The starting design is an antibody Fv modelled against a sterol carrier protein from Thermoproteus. All structures here are computed, and any gain, loss or tie in binding is likewise calculated, not measured.

Target sequence: MPSNSSAFRPTQDWLAEVCRSISAEKAPPELSIVATEVPWEPSGHITLYFRFENGRCIEAKLLQGKIISRYTLSARYEDLLRIMEGRLSPFAAVPLGKLKIEKGTLGELADYMPLALEIVEAARDSAKNFS

Starting design: VH: EVQLVESGGGLVQPGGSLRLSCAASGFIFGQFEIHWVRQSPGKGLEWVARITVLINKKRYADSVKGRFTISADTSKNTAYLQMNSLRAEDTAIYYCSRTSFEIVIILAYWGQGTLVTVSS VL: DIQMTQSPILLSASVGDRVTITCRASQDIGYELAWYQQRTNGSPRLLIYSASNLASGVPSRFSGSRSGTDFTLTISSLQPEDEADYYCQQYDYYPYTFGAGTKVEIK

The predicted pose of the binder on its target:
Amino acid sequence: MPSNSSAFRPTQDWLAEVCRSISAEKAPPELSIVATEVPWEPSGHITLYFRFENGRCIEAKLLQGKIISRYTLSARYEDLLRIMEGRLSPFAAVPLGKLKIEKGTLGELADYMPLALEIVEAARDSAKNFS
Amino acid sequence: EVQLVESGGGLVQPGGSLRLSCAASGFIFGQFEIHWVRQSPGKGLEWVARITVLINKKRYADSVKGRFTISADTSKNTAYLQMNSLRAEDTAIYYCSRTSFEIVIILAYWGQGTLVTVSS
Amino acid sequence: DIQMTQSPILLSASVGDRVTITCRASQDIGYELAWYQQRTNGSPRLLIYSASNLASGVPSRFSGSRSGTDFTLTISSLQPEDEADYYCQQYDYYPYTFGAGTKVEIK
């Protein structure tokens, strides 16, 4: 798998910057994005947890382990990095099986695709600032 | 079939303006990035700008920042490049390009190009 | 900006020859490199992405490889329709810069 992701590892500071950058018309109250097969995490899991009010991210936490909220997505760590770096489209990731819906329905989450792209756009820019 | 058709090129004096259009068909317009890339004898291929269509997020090369504006109208399946304060070095064939479905950044589809000549 | 240094500028070869074109990045870009073909009066056409993956519809005589910051496009048996300009492009970070190009001529 060709990817130049070795210089990037999610941090709380990075996630806070991502959160400050998000502005979407629609967002769920909470969203969890679980990364699996995380090579530097003893449990093998981390969770990017987001809380939103009025389309704005008001809190984002990098959590150890698999933390389930009302809307929960999961991906292997390598695939999540590719998504956050803008190298794998969220539109393609679900049908390719690289981003799974753990909790919520596809219909509910389709309304939040603009939010997903806002998260990715913010993450792309923030990753270059922190790596 | 994916198609991208550029239009709006022409001859313009330095300091003038042009708006290029990129009419798109054969795909769901909002799912992709649209890029503008220009080609000139002096500088070869040069990336100019991109837009993430669904969320209207934009990036520009430093050489055009502040002078060019990329935009998109999803109701018309059309992207635009508004070029202001044109200079002789902006003379080029301008291509629009759509990214691939899986790997967002690569430029998988290209239009035929439209020529912009900036000359007195 | 990430500079892409492409060589040779001009390559002249016969039908059936093995042709190689190189592109060097000024910094580590991983595998985030594409190759494009542009025939006379044509638009760029994607040949290779991620350094080595063939784009859809591209003949198998084209291949790409990476060694560190050096990237190679190979045409295993040059065909008349391969007469074109070839460009590399990095897409690791904007601005997504291109090499200056290699013109491939048929003798």
């Amino acid at each position: 798998m060709p990817s130049n992701s070795s210089a990037f590892r999610p941090t709380q500071d990075w996630l806070a910057e991502v959160c400050r950058s998000i502005s979407a018309e629609k967002a769920p109250p909470e969203l969890s994005i679980v990364a699996t097969e995380v090579p530097w995490e003893p449990s093998g899991h981390i969770t990017l947890y987001f809380r939103f009010e009025n389309g704005r991210c008001i809190e984002a936490k990098l959590l150890q382990g698999k933390i389930i909220s009302r809307y929960t997505l999961s991906a292997r760590y390598e695939d999540l990095l590719r998504i956050m770096e803008g190298r794998l489209s969220p539109f393609a990731a679900v049908p390719l099986g690289k981003l799974k819906i753990e909790k919520g329905t596809l219909g509910e989450l389709a309304d939040y695709m603009p939010l997903a792209l806002e998260i990715v756009e913010a993450a792309r820019d923030s990753a270059k600032n922190f790596s | 079939e994916v198609q991208l058709v550029e239009s709006g090129g022409g001859l313009v004096q330095p300091g003038g303006s042009l708006r290029l259009s990129c009419a798109a068909s054969g795909f769901i317009f909002g799912q992709f990035e649209i890029h503008w890339v220009r080609q000139s004898p002096g500088k070869g291929l040069e990336w100019v700008a991109r837009i993430t269509v669904l969320i209207n997020k934009k990036r520009y090369a430093d050489s055009v920042k502040g002078r060019f504006t990329i935009s998109a109208d999803t109701s018309k399946n059309t992207a635009y490049l508004q070029m202001n304060s044109l200079r002789a070095e902006d003379t080029a064939i301008y291509y629009c390009s759509r990214t691939s479905f899986e790997i967002v950044i690569i430029l998988a589809y290209w239009g035929q190009g439209t020529l912009v000549t900036v000359s007195s | 900006d990430i500079q892409m240094t492409q060589s040779p500028i001009l390559l002249s070869a016969s039908v059936g020859d093995r042709v190689t074109i190189t592109c060097r990045a000024s910094q580590d870009i991983g595998y985030e490199l594409a190759w494009y073909q542009q025939r006379t009066n044509g638009s760029p056409r994607l040949l290779i992405y991620s350094a080595s993956n063939l784009a859809s519809g591209v003949p198998s005589r084209f291949s790409g490889s990476r060694s560190g910051t050096d990237f190679t496009l190979t045409i295993s048996s040059l065909q008349p329709e391969d007469e074109a300009d070839y460009y590399c492009q990095q897409y690791d970070y904007y601005p997504y810069t291109f090499g200056a190009g290699t013109k491939v001529e048929i003798k």

HC and LC mark the binder's heavy and light chains, each numbered sequentially; residues without a prefix are the target's. HC CDR-H2 lies against the helical stretch from M113 to D125, combining hydrophobic packing with salt bridges. CDR-H3 covers the loop from G86 to S89 and nearby F91, A92 and L96, while the light chain meets R87 and K128. Each round starts from the parent sequence, the best design so far.

Problem 1. LC D28 grazes N4, and LC Y31 has no steady contact. Should LC D28Y + LC Y31F bind worse than the parent sequence?

Solution. No, it is predicted to bind about the same. The tyrosine still only grazes N4 and the phenylalanine finds no partner, so both seem peripheral in this pose. The parent sequence stays.

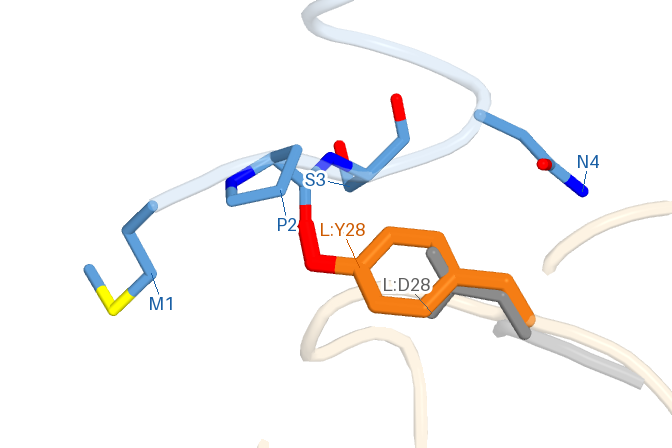
LC D28Y near target M1 to N4, with the old side chain gray, the new one orange and the target's residues blue. Here and below, any dashes link polar atoms that lie close in one sampled model; a bond that most other predictions lack is treated as absent in the text.

Problem 2. HC Q31 packs against F91, while LC Y31 has no partner. Should we expect HC Q31P + LC Y31M to boost binding?

Solution. No, expect a steep decline. The variant has no reliable pose, so contacts cannot explain it. Proline may distort CDR-H1, though the methionine could contribute.

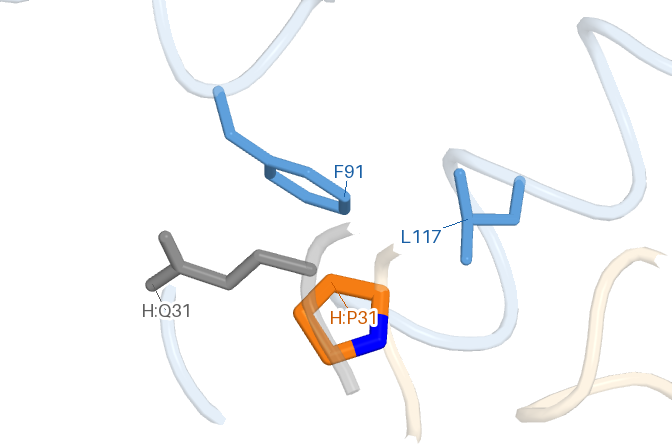
HC Q31P with target F91 and L117.

Problem 3. HC E33 pairs with R124 but sits near the like-charged E121; HC L54 rests on F91, M113, P114 and L117. Does HC E33S + HC L54W bind less or more avidly?

Solution. Far less avidly, by prediction, with no dependable placement on the target. Tryptophan may be too bulky for the patch that leucine occupies, and serine cannot form a salt bridge.

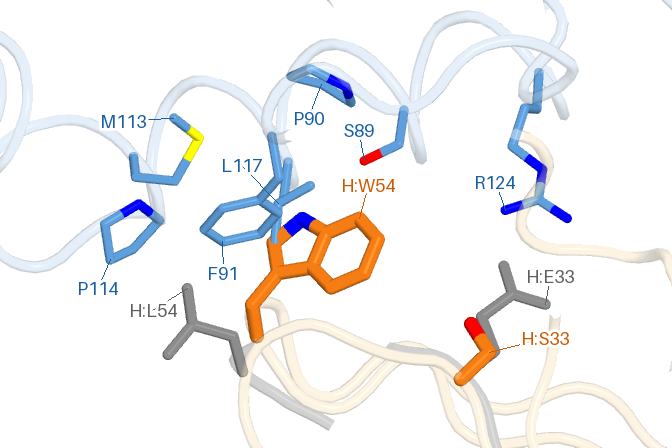
HC L54W and HC E33S laid onto the earlier design's pose, with target residues including F91, M113, L117 and R124.

Problem 4. LC G30 has no steady contact; LC D92 forms a salt bridge with R87 and a backbone hydrogen bond to K128. Would LC G30A + LC D92E compromise the binder's hold?

Solution. Unlikely; the modelled hold tightens greatly, and this becomes the parent sequence. Alanine packs against N4, while glutamate keeps the R87 bridge without the K128 bond. HC I103 now meets R87 and HC V104 forms a backbone hydrogen bond with G86, although HC L54 leaves F91 and LC Y93 leaves K128. Closer seating on the target loop may explain the gain, but neither substitution can be credited alone.

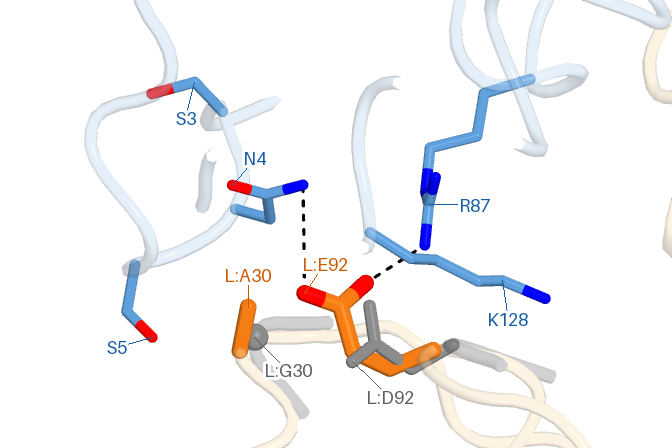
LC D92E and LC G30A with target N4, R87 and K128.

Problem 5. HC I55 packs against P114, L117 and E118, and LC Y91 brushes R87. If built, would HC I55V + LC Y91K beat the parent sequence?

Solution. Probably not; it is predicted to fall far short. Both new residues keep the old partners, but HC V104 loses its hydrogen bond to G86 and HC I105 its packing there. Lysine beside R87 may be repelled, unsettling that loop contact.

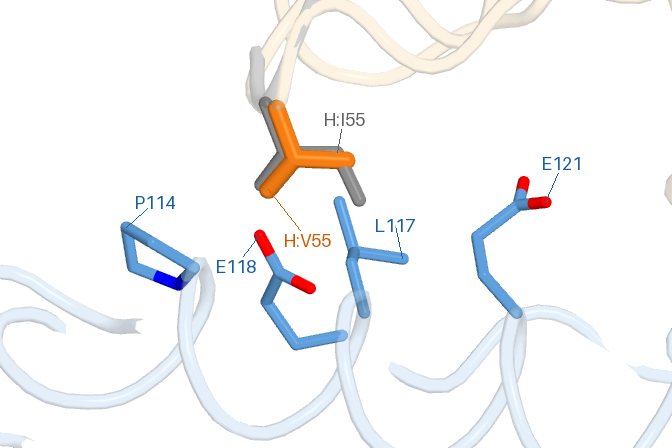
HC I55V with target P114, L117, E118 and E121.

Problem 6. HC E33 still bridges to R124, and LC Y31 now rests on P2. Would HC E33D + LC Y31W be preferred for engaging the target?

Solution. No, the parent sequence is expected to bind far better. Aspartate has no steady partner, and tryptophan only skims S3. The HC K57 bridge to E118 and two contacts with G86 also disappear, suggesting a wider shift in the pose.

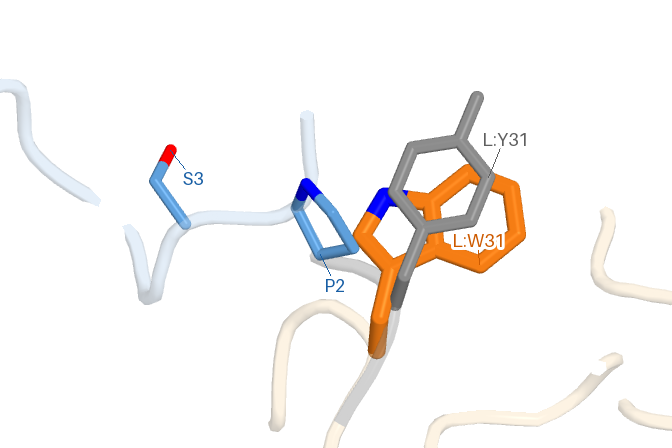
LC Y31W with target P2 and S3.

Problem 7. HC F101 packs against F91 and A92, and LC Y31 against P2. Should HC F101G + LC Y31D bind worse?

Solution. Yes, far worse in the prediction, which settles on no trustworthy pose. Glycine removes an aromatic ring and loosens CDR-H3, a plausible cause, though the aspartate's share is unknown.

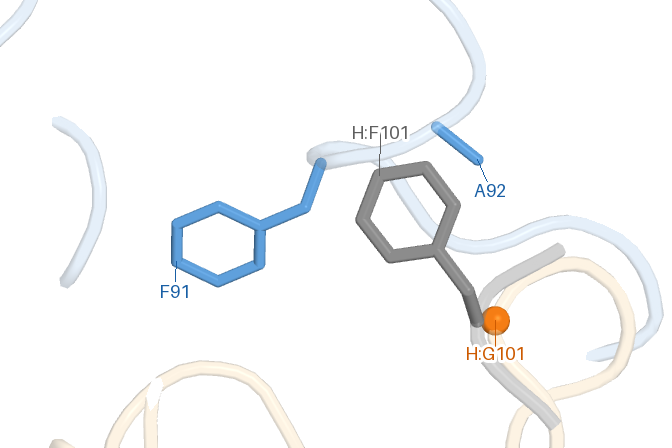
HC F101G with target F91 and A92.

Problem 8. HC L54 now lies on P114 and L117, with LC Y31 still on P2. Should we expect a boost from HC L54P + LC Y31D?

Solution. No, expect a large decline, again without a credible pose. Proline could bend CDR-H2 away from its hydrophobic patch, but LC Y31D appears in this round and the previous one and might hurt both.

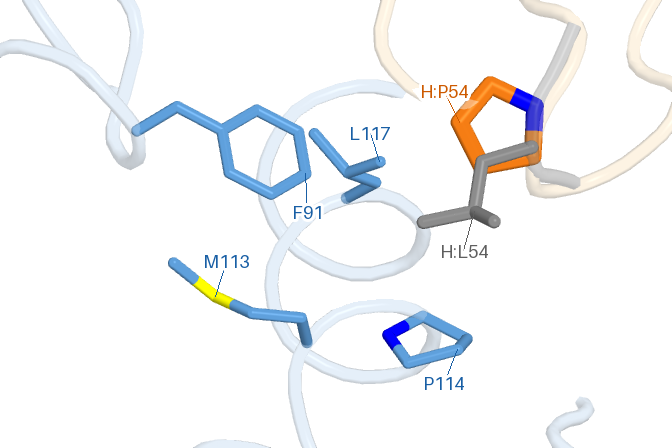
HC L54P with target F91, M113, P114 and L117.

Problem 9. HC E102 packs against L96 and makes a backbone hydrogen bond with S89; HC I105 lies on G86 and R87. Does HC E102A + HC I105N bind less or more avidly?

Solution. Much less avidly, as modelled. Alanine keeps the backbone bond but loses L96. Asparagine hydrogen-bonds to R124 and the G86 backbone, while HC V104 loses its own bond to G86. The new polar contacts apparently do not repay the lost packing.

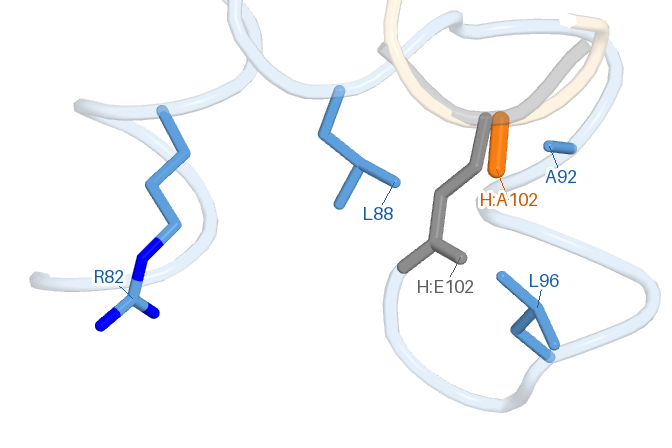
HC E102A with target R82, L88, A92 and L96.

Problem 10. HC F101 sits on F91 and A92, and LC S50 has no steady partner. Would HC F101W + LC S50Y compromise the hold?

Solution. Yes, a severe weakening is predicted. Tryptophan additionally reaches P95 and tyrosine hydrogen-bonds to the R87 backbone, yet HC V104 loses its G86 bond and LC Y31 leaves P2. The larger side chains may prop the interface open.

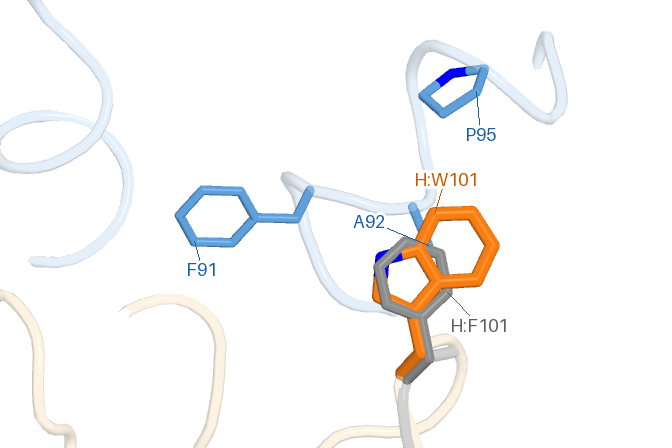
HC F101W with target F91, A92 and P95.

Problem 11. HC E33 lies between E121 and its partner R124, and LC Y31 touches P2. Would HC E33Y + LC Y31V beat the parent sequence?

Solution. Probably not; it is computed to fall short. Tyrosine trades the salt bridge for a hydrogen bond to E121, and valine loses P2. The ring may fit poorly here, or the lost P2 packing may matter.

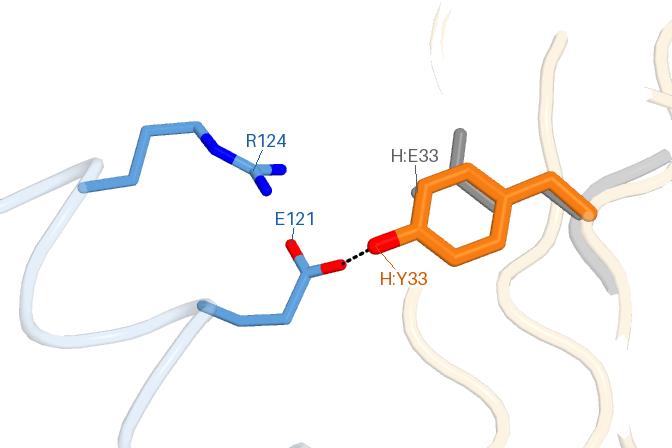
HC E33Y with target E121 and R124.

Problem 12. HC T52 only grazes L117 and E121; HC V104 packs against G86 and S89 and hydrogen-bonds to G86 through its backbone. Would HC T52I + HC V104P be preferred?

Solution. Yes, it is predicted to bind better and becomes the parent sequence. Isoleucine packs against E121. Proline cannot donate the backbone bond, but adds L88 to its packing and may stiffen CDR-H3 usefully. HC L54 regains F91 and LC Y93 regains K128. HC E33 loses its R124 bridge, while the repulsions between HC E33 and E121 and between HC R50 and R124 ease. Neither that bridge nor the G86 bond seems essential.

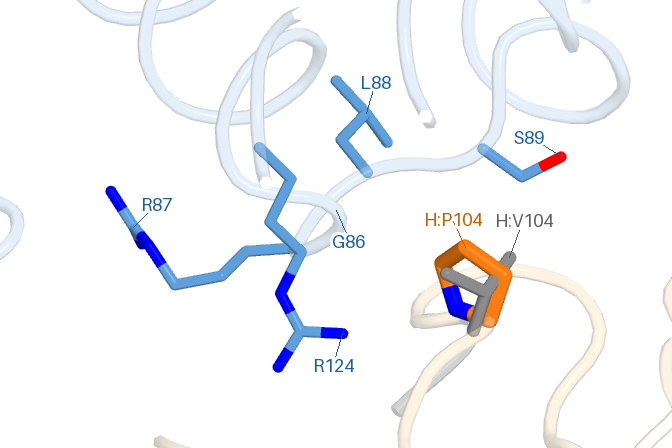
HC V104P with target G86 to S89 and R124.

Problem 13. HC P104 covers G86, L88 and S89, and LC A30 skims N4 and S5. Should HC P104T + LC A30G bind worse?

Solution. Yes, worse binding is expected. Threonine hydrogen-bonds to G86 but gives up L88, and glycine has no steady contact. Salt bridges form from HC E33 to R124 and HC E102 to R82, though HC R50 again nears R124. Lost packing or added flexibility may outweigh the new bonds.

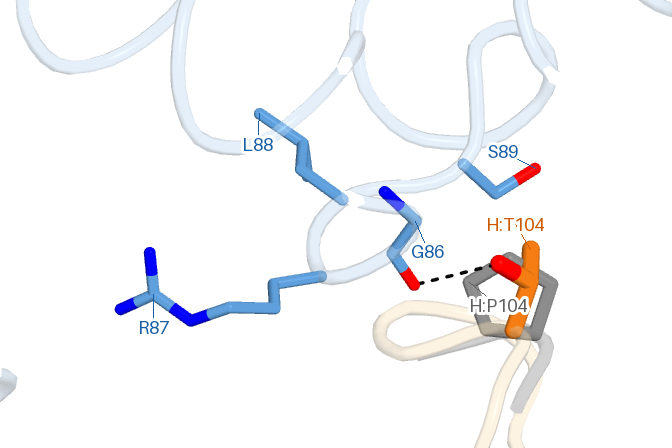
HC P104T with target G86 to S89.

Problem 14. HC E102 packs against L88, A92 and L96 and bonds to the S89 backbone; HC P104 also touches L88, along with G86 and S89. Should we expect HC E102Y + HC P104L to boost binding?

Solution. No, expect a decline. Tyrosine keeps S89, A92 and L96, and leucine restores the G86 backbone bond, but neither packs against L88. As in the previous round, losing proline and L88 packing may be the cost.

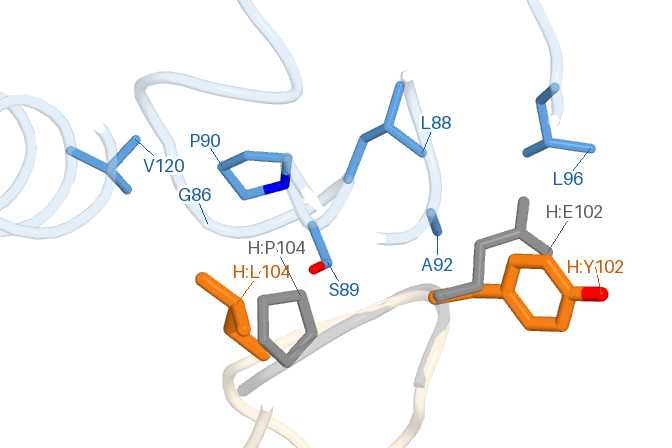
HC E102Y and HC P104L with target residues including G86, L88, S89, A92 and L96.

Problem 15. HC E33 now has no steady partner, and HC I105 packs against G86 and R124. Does HC E33Q + HC I105L bind less or more avidly?

Solution. More avidly, by prediction, so both substitutions enter the parent sequence. Glutamine also lacks a partner, and leucine keeps the same neighbours. LC E92 gains a bridge to R124 and HC K57 packs against E121, while HC I103 leaves R87. Removing an unpaired charge may help, as may leucine's different shape.

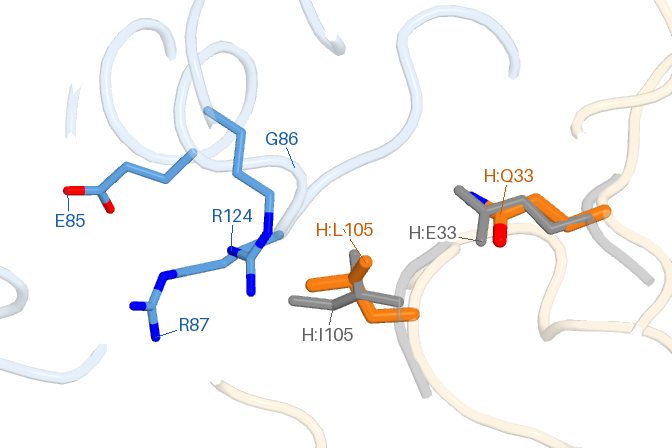
HC I105L and HC E33Q with target E85, G86, R87 and R124.

Problem 16. HC I55 rests on P114, L117 and E118, and HC F101 on F91 and A92. Would HC I55L + HC F101M compromise the hold?

Solution. Yes, the computed hold is far weaker. Leucine keeps the same partners, but methionine loses A92 and HC K57 stops packing against E121. A flexible chain probably replaces the flat ring poorly, though leucine may share the blame.

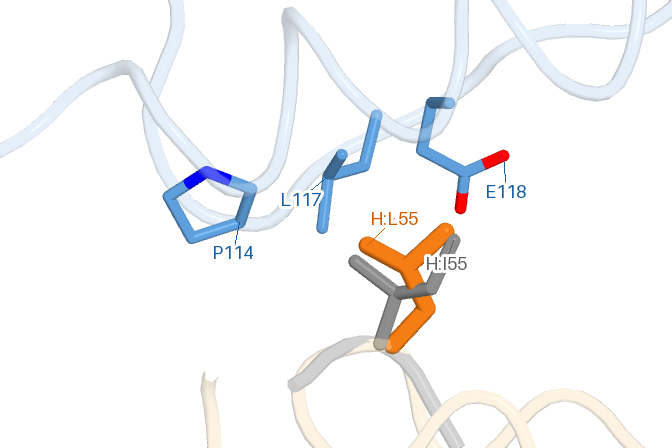
HC I55L with target P114, L117 and E118.

The best design comes from round 15 and carries HC E33Q + HC T52I + HC V104P + HC I105L + LC G30A + LC D92E. It is predicted to bind far better than the start, with a confidently modelled interface.

Final design: VH: EVQLVESGGGLVQPGGSLRLSCAASGFIFGQFQIHWVRQSPGKGLEWVARIIVLINKKRYADSVKGRFTISADTSKNTAYLQMNSLRAEDTAIYYCSRTSFEIPLILAYWGQGTLVTVSS VL: DIQMTQSPILLSASVGDRVTITCRASQDIAYELAWYQQRTNGSPRLLIYSASNLASGVPSRFSGSRSGTDFTLTISSLQPEDEADYYCQQYEYYPYTFGAGTKVEIK

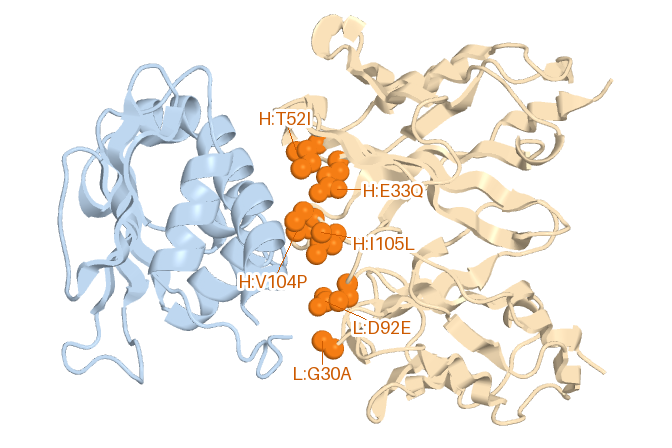
The whole final complex, with the target pale blue, the binder pale orange and side chains that differ from the start as orange spheres.

What does this target want? Since substitutions came in pairs, preferences at single positions remain inferences. The predictions favor close hydrophobic packing: HC L54 and HC I55 on the patch around P114 and L117, and phenylalanine at HC 101 on F91 and A92. Along the target loop, they favor HC E102 reaching L88 and L96 while bonding to the S89 backbone, proline at HC 104, and leucine at HC 105 against G86 and R124.

Around this packing, the favored charges are complementary. HC R50, HC K57 and HC R59 face the acidic E118, E121 and D125, while LC E32 meets R87 and LC E92 reaches R87, R124 and K128. Neutral glutamine at HC 33, isoleucine at HC 52 and alanine at LC 30 accompany the predicted gains.

The predictions argue against tryptophan at HC 54 or HC 101, proline at HC 31 or HC 54, lysine beside R87, and trading CDR-H3 packing for extra hydrogen bonds.